# Mutating a minibinder against SarZ

The target is the bacterial HTH-type transcriptional regulator SarZ.

Target sequence: MNTGDIISLISKISEKTNKFIINEMKSFGIKDLAPSHGDILFVLLKNEKLTMKEISEKINKDKSTVTALIDKLIKHGYVEKTRDFKDNRVVFVTLTKKGRELKPLFEAISHNLLSTAYKDINEEESEELLKTLVKLYNNF

Starting binder sequence: SKEERAERVKATLEELLELMKQDGDSQGEAYVEFLIDQIDENPSSARSASLQAALGLLQRFWRAFFRSR

Here is the predicted structure of the unmutated complex.
């Protein structure tokens, strides 16, 4: 096996992983979101509330792009804007109840992905896989 | 033992964390720190943390799961 075969395989696994996640999202009725919407929802699940500036920094996108993404998430009822009680100039983005209900769906998708992708991979194999991928990462 | 494996996996994640810091990959840093914390709270999570890190490296974090174009 040559190095080109491994890099090609990594790319194909990434493609298969993406298809799996998309199909899982469809099975839960979540069809109208781009990857960047998912990024925003994920950081809001990890953080109780964030300003637009904080979201822009965490997902590495400019404020105008984040504004458009947030507006779509508000339209679908997943997020909302709230003002800081102590300082009315501060606006936070938070998950709604509908948005928080996505957390168990994301957890189920993550579980299904891990169990599918790594079926029959034991603890020793998982450790060695990580070590090898870290070496590959360091080579680039 | 589970504890020995957990320590080896954590050491590998700490190496990855340093590489991500050198690259300025703050999202990767935060994710790897989260995985290290999981192992510190429960050494039995080392397999899950290893697999999550590996998948993140293959896919650049599952949370960007709609594939950047």
């Amino acid at each position: 096996m040559n190095t080109g075969d491994i890099i090609s395989l990594i790319s194909k696994i990434s493609e298969k992983t993406n298809k799996f996640i998309i199909n899982e999202m469809k099975s839960f009725g979540i069809k109208d979101l781009a990857p960047s919407h998912g990024d925003i929802l994920f950081v809001l699940l990890k953080n109780e509330k964030l300003t637009m500036k904080e979201i822009s920094e965490k997902i590495n996108k400019d404020k105008s792009t984040v504004t458009a993404l947030i507006d779509k998430l508000i339209k679908h009822g997943y997020v909302e804007k709230t003002r800081d009680f102590k300082d009315n100039r501060v606006v936070f983005v938070t998950l709604t109840k509908k948005g928080r209900e996505l957390k168990p769906l994301f957890e189920a998708i993550s579980h299904n992905l891990l169990s599918t992708a790594y079926k029959d991979i034991n603890e020793e194999e998982s450790e060695e896989l990580l070590k090898t991928l870290v070496k590959l990462y360091n080579n680039f | 033992s589970k504890e020995e494996r957990a320590e080896r996996v954590k050491a590998t994640l700490e190496e990855l964390l340093e590489l991500m810091k050198q690259d300025g990959d703050s999202q990767g840093e935060a994710y790897v720190e989260f995985l290290i914390d999981q192992i510190d709270e429960n050494p039995s999570s080392a397999r899950s943390a290893s697999l999550q890190a590996a998948l993140g490296l293959l896919q650049r974090f599952w949370r960007a799961f709609f594939r950047s174009r």

All structures and binding effects here are computed predictions, unchecked by experiment.

## Phenylalanine 65 to tyrosine, phenylalanine 66 to glutamate

Neither binder residue, both in helix 3, steadily contacts the target. Does making them more polar matter?

The pair is predicted to be harmless, and the starting design remains the running best. Tyr65 reaches target Ile7 without evident benefit, while Glu66 stays unengaged.

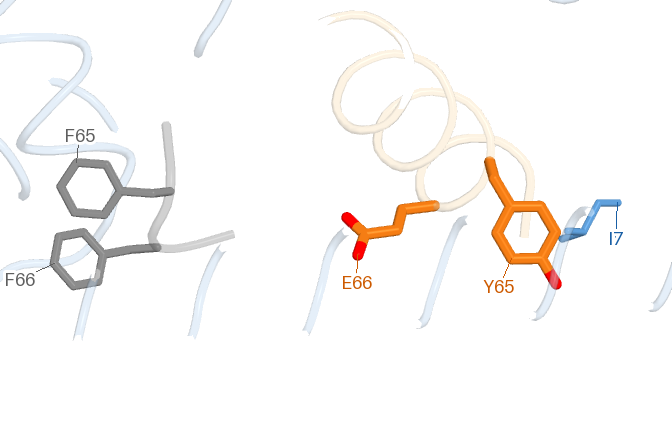
Phenylalanine 65 to tyrosine and phenylalanine 66 to glutamate near target Ile7, with the old binder overlaid on the new pose (old side chains gray, new orange, target blue). Throughout, dashed lines are the polar contacts of just the one model drawn; the text follows the consensus of the predictions, so the two can differ.

## Arginine 5 to tyrosine, arginine 63 to glutamate

In binder helix 1, Arg5 forms salt bridges with target Glu123 and Glu127, while Arg63 grazes target Pro35. What follows when both positive charges go?

Predicted binding hardly changes, so neither mutation stays. Tyr5 hydrogen-bonds to target Ser126 and Glu63 pairs with target Lys61, perhaps offsetting the lost bridges.

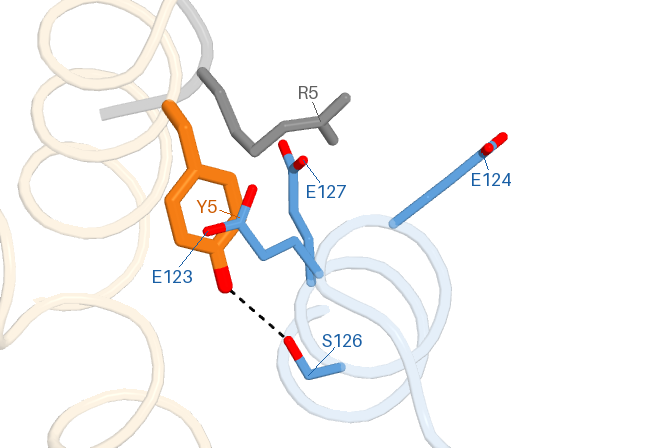
Arginine 5 to tyrosine beside target Glu123, Ser126 and Glu127.

## Glutamine 27 to leucine, alanine 54 to serine

Gln27, in binder helix 2, brushes target Lys58 through Asn60, and Ala54 rests on target Leu129. How does this variant fare?

It is predicted to bind more tightly and becomes the running best. Ser54 keeps the old contact. Leu27 meets target Asp39, Phe42 and Ile59, and its backbone hydrogen-bonds to that of target Lys58. Anchoring helix 2 plausibly helps, though neither mutation is tested alone.

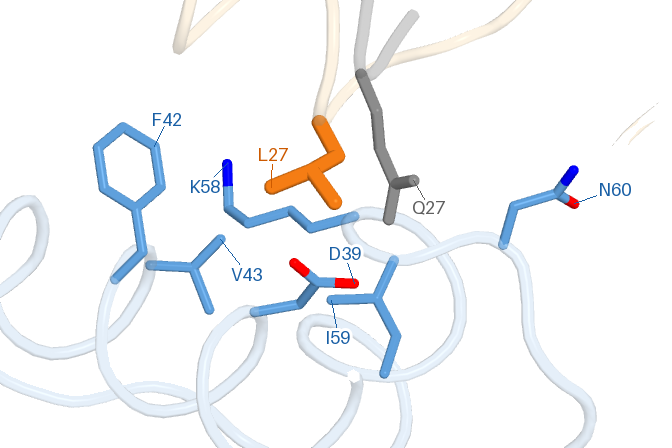
Glutamine 27 to leucine near target Asp39, Phe42, Lys58 and Ile59.

## Leucine 55 to methionine, leucine 58 to alanine

In binder helix 3, Leu55 touches target Thr17, Leu113 and Tyr118, and Leu58 touches target Ile10 and Leu133. Are these leucines replaceable?

The mutations are predicted to be harmless but are not kept. Met55 preserves the packing, whereas Ala58 hardly reaches the target. The contacts do not explain why that loss is tolerated.

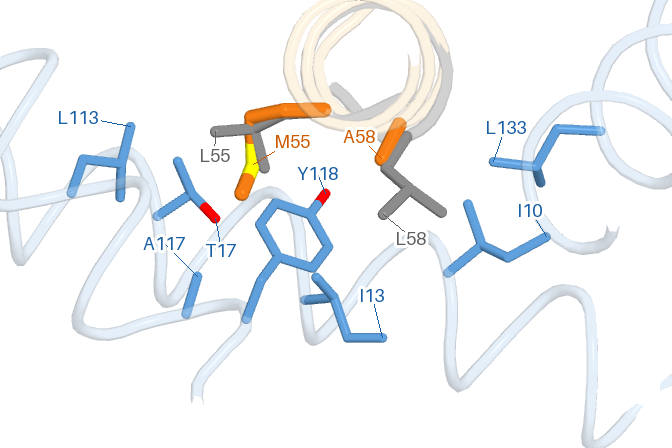
Leucine 55 to methionine and leucine 58 to alanine among target Ile10, Leu113, Tyr118 and Leu133.

## Alanine 30 to aspartate

Ala30, in binder helix 2, only skims target Phe42. What does a negative charge do here?

This mutation is predicted to be helpful and joins the running best. Asp30 forms a salt bridge with target Lys58, hydrogen-bonds to target Asn47 and lies against target Lys46, which now pairs with binder Glu33. An acid probably suits this lysine-rich patch.

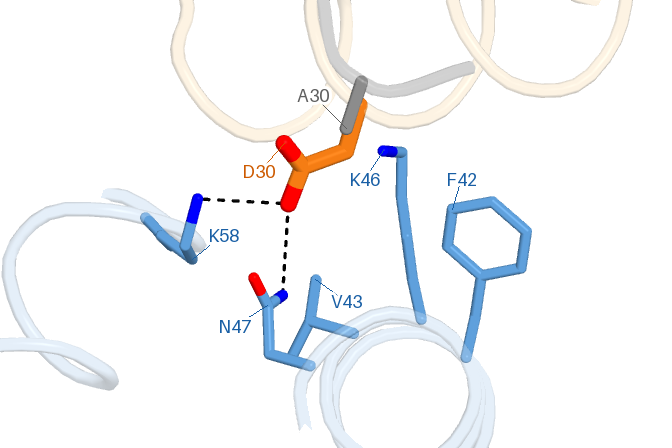
Alanine 30 to aspartate near target Lys46, Asn47 and Lys58.

## Methionine 20 to phenylalanine, glutamate 33 to leucine, phenylalanine 34 to isoleucine

The binder's Met20 contacts target Tyr137, its Glu33 pairs with target Lys46, and its Phe34 meets target Phe42. What comes of these hydrophobic replacements?

They are predicted to make little difference, and the running best stands. Phe20 and Ile34 keep their partners. Leu33 loses the salt bridge, which therefore seems dispensable.

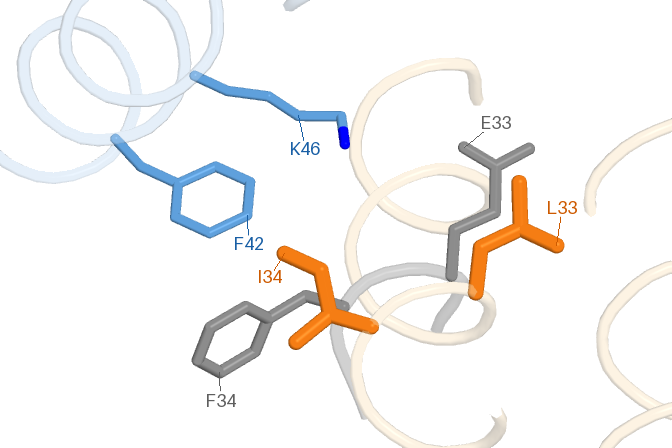
Phenylalanine 34 to isoleucine and glutamate 33 to leucine beside target Phe42 and Lys46.

## Leucine 16 to glutamate, aspartate 30 to tyrosine

Binder Leu16 lies against target Val134 and Tyr137, while binder Asp30 engages target Lys46, Asn47 and Lys58. How does moving the acid affect binding?

The variant is predicted to bind more weakly and is dropped. Glu16 makes only glancing contact, and Tyr30 trades its polar partners for target Phe42. Either lost hydrophobic packing or lost charge pairing could be responsible.

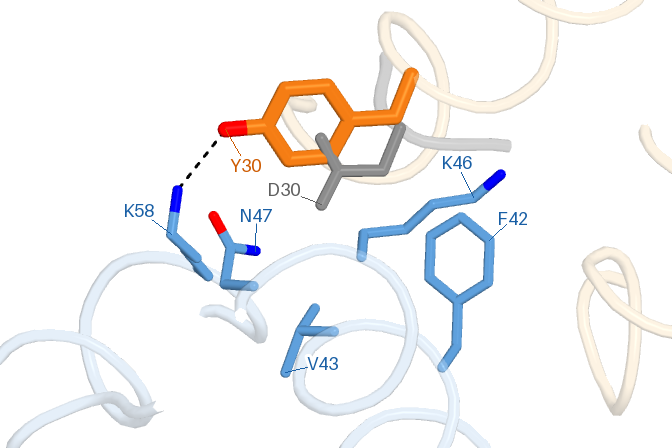
Aspartate 30 to tyrosine near target Phe42, Lys46, Asn47 and Lys58.

## Arginine 5 to lysine, leucine 27 to aspartate

Binder Arg5 bridges to target Glu123 and Glu127. Binder Leu27 touches target Asp39 and bonds to the backbone of target Lys58. What do these mutations bring?

Together they are predicted to be harmful, so both are discarded. Lys5 retains the Glu123 bridge, but Asp27 disengages and its neighbors in helix 2 lose contacts. Since position 5 tolerated tyrosine, repulsion between Asp27 and target Asp39 is the likelier cause.

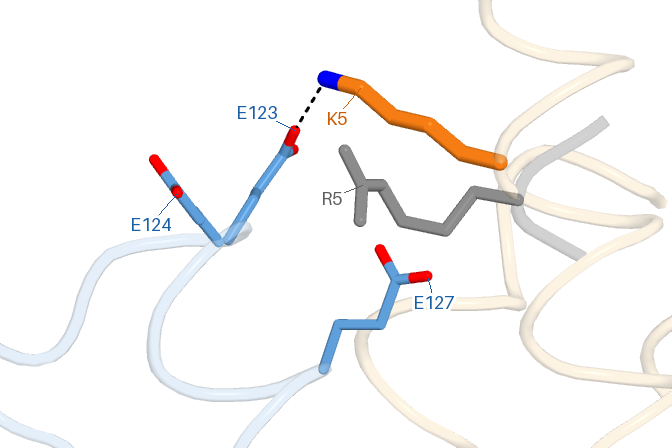
Arginine 5 to lysine beside target Glu123, Glu124 and Glu127.

## Leucine 57 to tyrosine, glutamine 59 to leucine, tryptophan 62 to threonine

Along binder helix 3, Leu57 contacts target Leu133, Val134 and Tyr137. Gln59 hydrogen-bonds to target Asn18, and Trp62 to target Ser11. How does the reshaped helix perform?

Weaker binding is predicted, and the variant is set aside. Tyr57 retains only Tyr137, Leu59 loses its hydrogen bond, and Thr62 has no steady partner. Any of these losses could contribute.

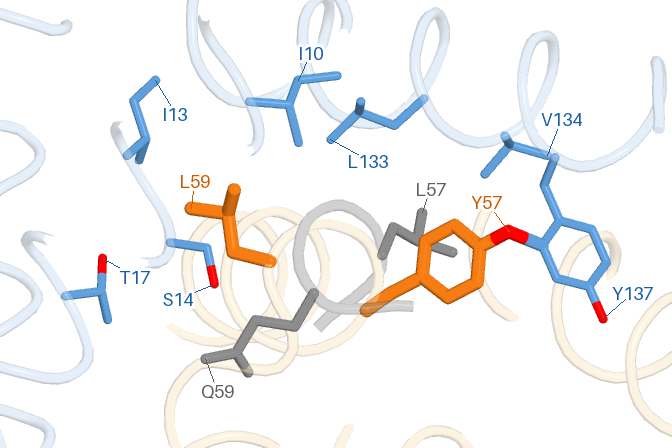
Leucine 57 to tyrosine and glutamine 59 to leucine near target Ser14, Leu133, Val134 and Tyr137.

## Serine 48 to tryptophan, leucine 57 to phenylalanine, phenylalanine 61 to isoleucine

Binder Ser48 grazes target Leu114. The binder's Leu57 sits against target Leu133, Val134 and Tyr137, and its Phe61 against target Ile10, Leu136 and Tyr137. What does redistributing the aromatic rings do?

The combination is predicted to be harmful and is not kept. Trp48 reaches target His111, Leu114 and Ser115, Phe57 keeps the same partners, and Ile61 holds only Ile10. The contacts single out no cause, though the new rings may fit awkwardly.

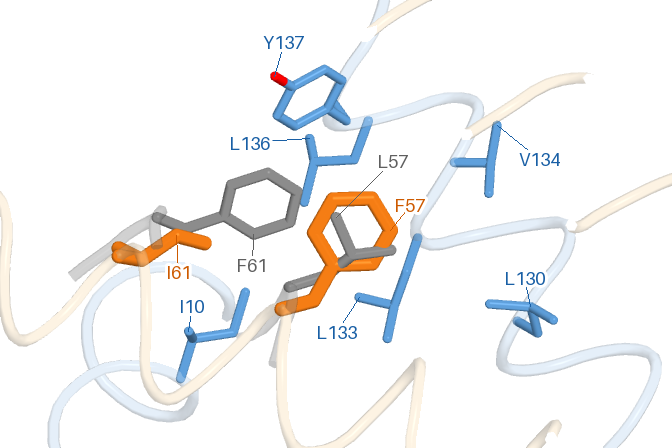
Leucine 57 to phenylalanine and phenylalanine 61 to isoleucine near target Ile10, Leu133, Leu136 and Tyr137.

## Tyrosine 31 to lysine, leucine 51 to arginine, tryptophan 62 to valine

On the binder, Tyr31 touches target Phe42, Leu51 touches target Tyr118 and Ser126, and Trp62 touches target Ser11 and Ser14. How do the replacements compare?

This variant is predicted to bind more tightly, making it the running best. Lys31 adds a salt bridge to target Asp39, Arg51 adds hydrogen bonds to target Ser126 and the Ile121 backbone, and Val62 reaches target Ile10. Lysine and arginine can pack with their stems while bonding with their tips, which may explain the shared gain.

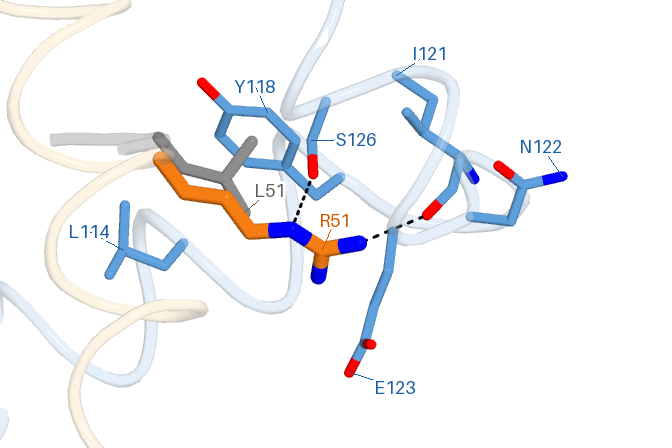
Leucine 51 to arginine near target Tyr118, Ile121 and Ser126.

## Arginine 5 to glycine

Binder Arg5 still pairs with target Glu123 and Glu127. Does removing its side chain matter?

The mutation is predicted to be harmless, though it is not adopted. Gly5 makes no lasting contact, suggesting these salt bridges contribute little.

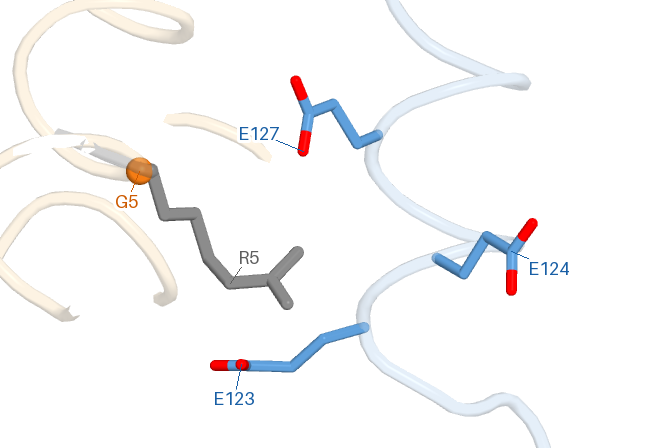
Arginine 5 to glycine beside target Glu123, Glu124 and Glu127.

## Leucine 58 to methionine, phenylalanine 61 to isoleucine

Binder Leu58 contacts target Ile10 and Leu133, while binder Phe61 now contacts target Ile7, Ile10 and Phe140. How does repacking this patch turn out?

The pair is predicted to be helpful and enters the running best. Met58 additionally reaches target Ile13, and Ile61 shifts to target Leu133 and Tyr137. Ile61 also appeared in a weaker variant, so its value may depend on neighbors such as the flexible methionine.

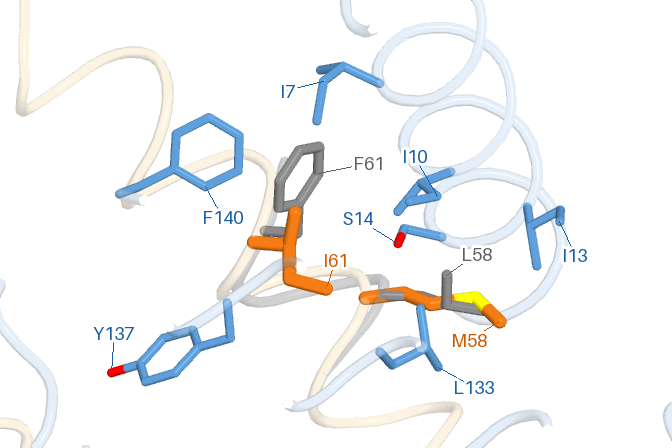
Leucine 58 to methionine and phenylalanine 61 to isoleucine among target Ile10, Ile13, Leu133 and Tyr137.

## Serine 50 to lysine, leucine 57 to lysine, valine 62 to isoleucine

Binder Ser50 skims target Ser126, Glu127 and Leu130. The binder's Leu57 meets target Leu133, Val134 and Tyr137, and its Val62 meets target Ile10 and Ser11. What do longer side chains do?

The variant is predicted to bind far more weakly and is dropped. Lys50 gains a salt bridge to target Glu123 and Ile62 keeps its partners, but Lys57 loses Val134, and helix 1 sheds contacts. Burying a charge at position 57 is a plausible cause.

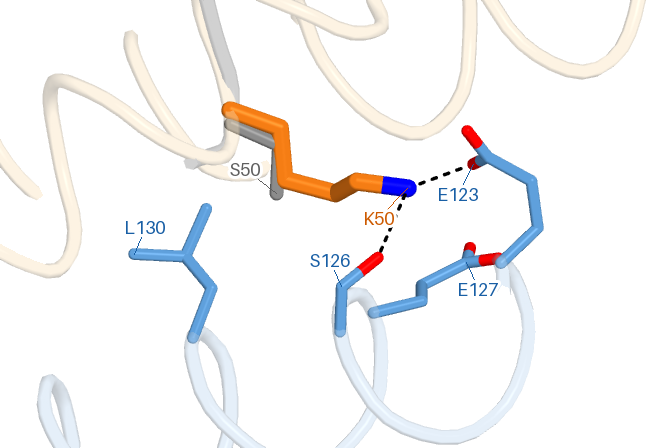
Serine 50 to lysine beside target Glu123, Ser126, Glu127 and Leu130.

## Arginine 8 to tryptophan, aspartate 25 to proline

Arg8, in binder helix 1, pairs with target Glu127, and Asp25, in the following loop, brushes target Tyr137. What happens with a bulky ring and a more rigid loop?

These mutations are predicted to be severely harmful and are discarded. The variant cannot be reliably placed on the target, so contacts offer no explanation. Tryptophan might crowd the interface, or proline might distort the loop.

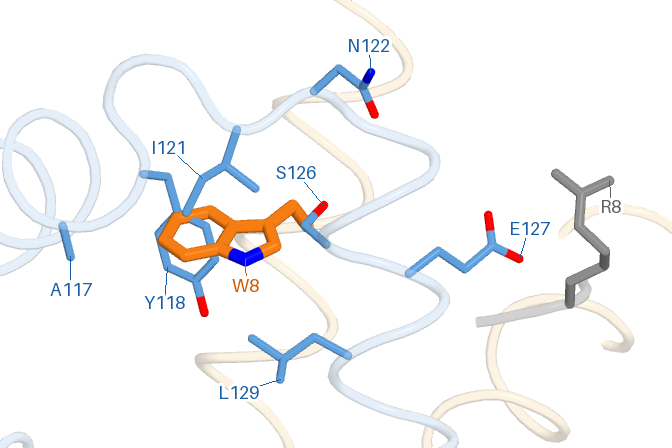
Arginine 8 to tryptophan near target Tyr118, Ser126 and Glu127, with the variant overlaid on the earlier design's pose.

## Serine 26 to leucine, serine 68 to asparagine

Binder Ser26 hydrogen-bonds to target Lys58, while binder Ser68 grazes target Phe140. Do these serines matter?

Predicted binding stays about level, leaving the running best unchanged. Leu26 rests against target Glu57 and Lys58, perhaps compensating for the lost bond, and Asn68 remains peripheral.

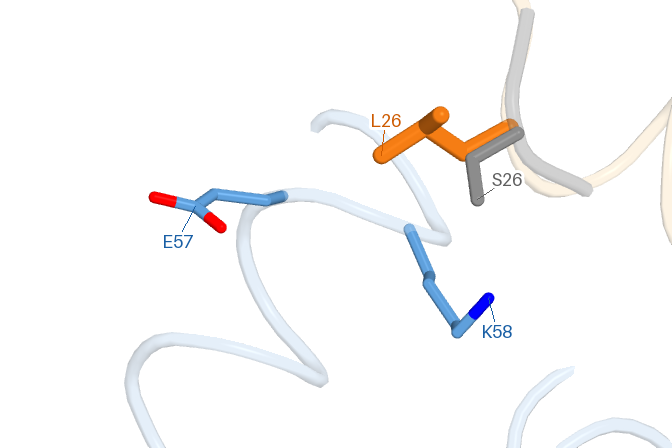
Serine 26 to leucine beside target Glu57 and Lys58.

## What the predictions favor against SarZ

The best design carries Leu27, Asp30, Lys31, Arg51, Ser54, Met58, Ile61 and Val62. It has a confidently modeled interface and is predicted to bind far more tightly than the start.

Final binder sequence: SKEERAERVKATLEELLELMKQDGDSLGEDKVEFLIDQIDENPSSARSASRQASLGLMQRIVRAFFRSR

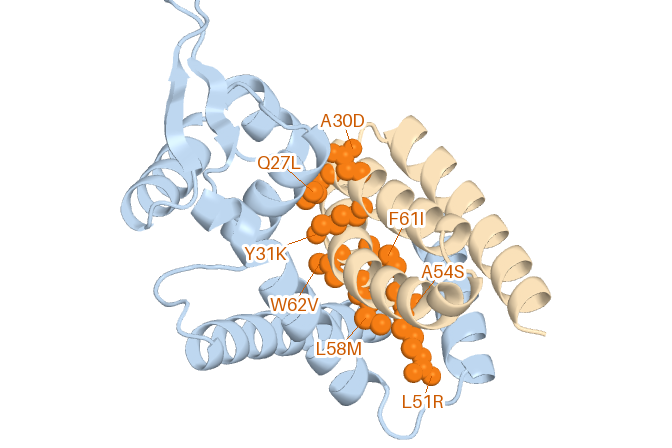
The final complex, with the target pale blue, the binder pale orange and mutated side chains as orange spheres.

The predictions favor aliphatic side chains at binder positions 16, 57, 58, 61 and 62, covering target Ile10, Ile13, Leu133, Val134 and Tyr137. Binder position 51 suits an arginine that lies along target Tyr118 and bonds to target Ile121 and Ser126.

On binder helix 2, they favor leucine at 27, lysine at 31 opposite target Asp39, and aspartate at 30 between target Lys46 and Lys58. Only Asp30 shows its predicted benefit in isolation, while the salt bridges from binder positions 5 and 33 appear optional.

The predictions argue against charge at binder positions 16 and 57, aromatic rings at 57, an acid at 27, and tryptophan at 8 together with proline at 25, although each warning comes from variants with several mutations.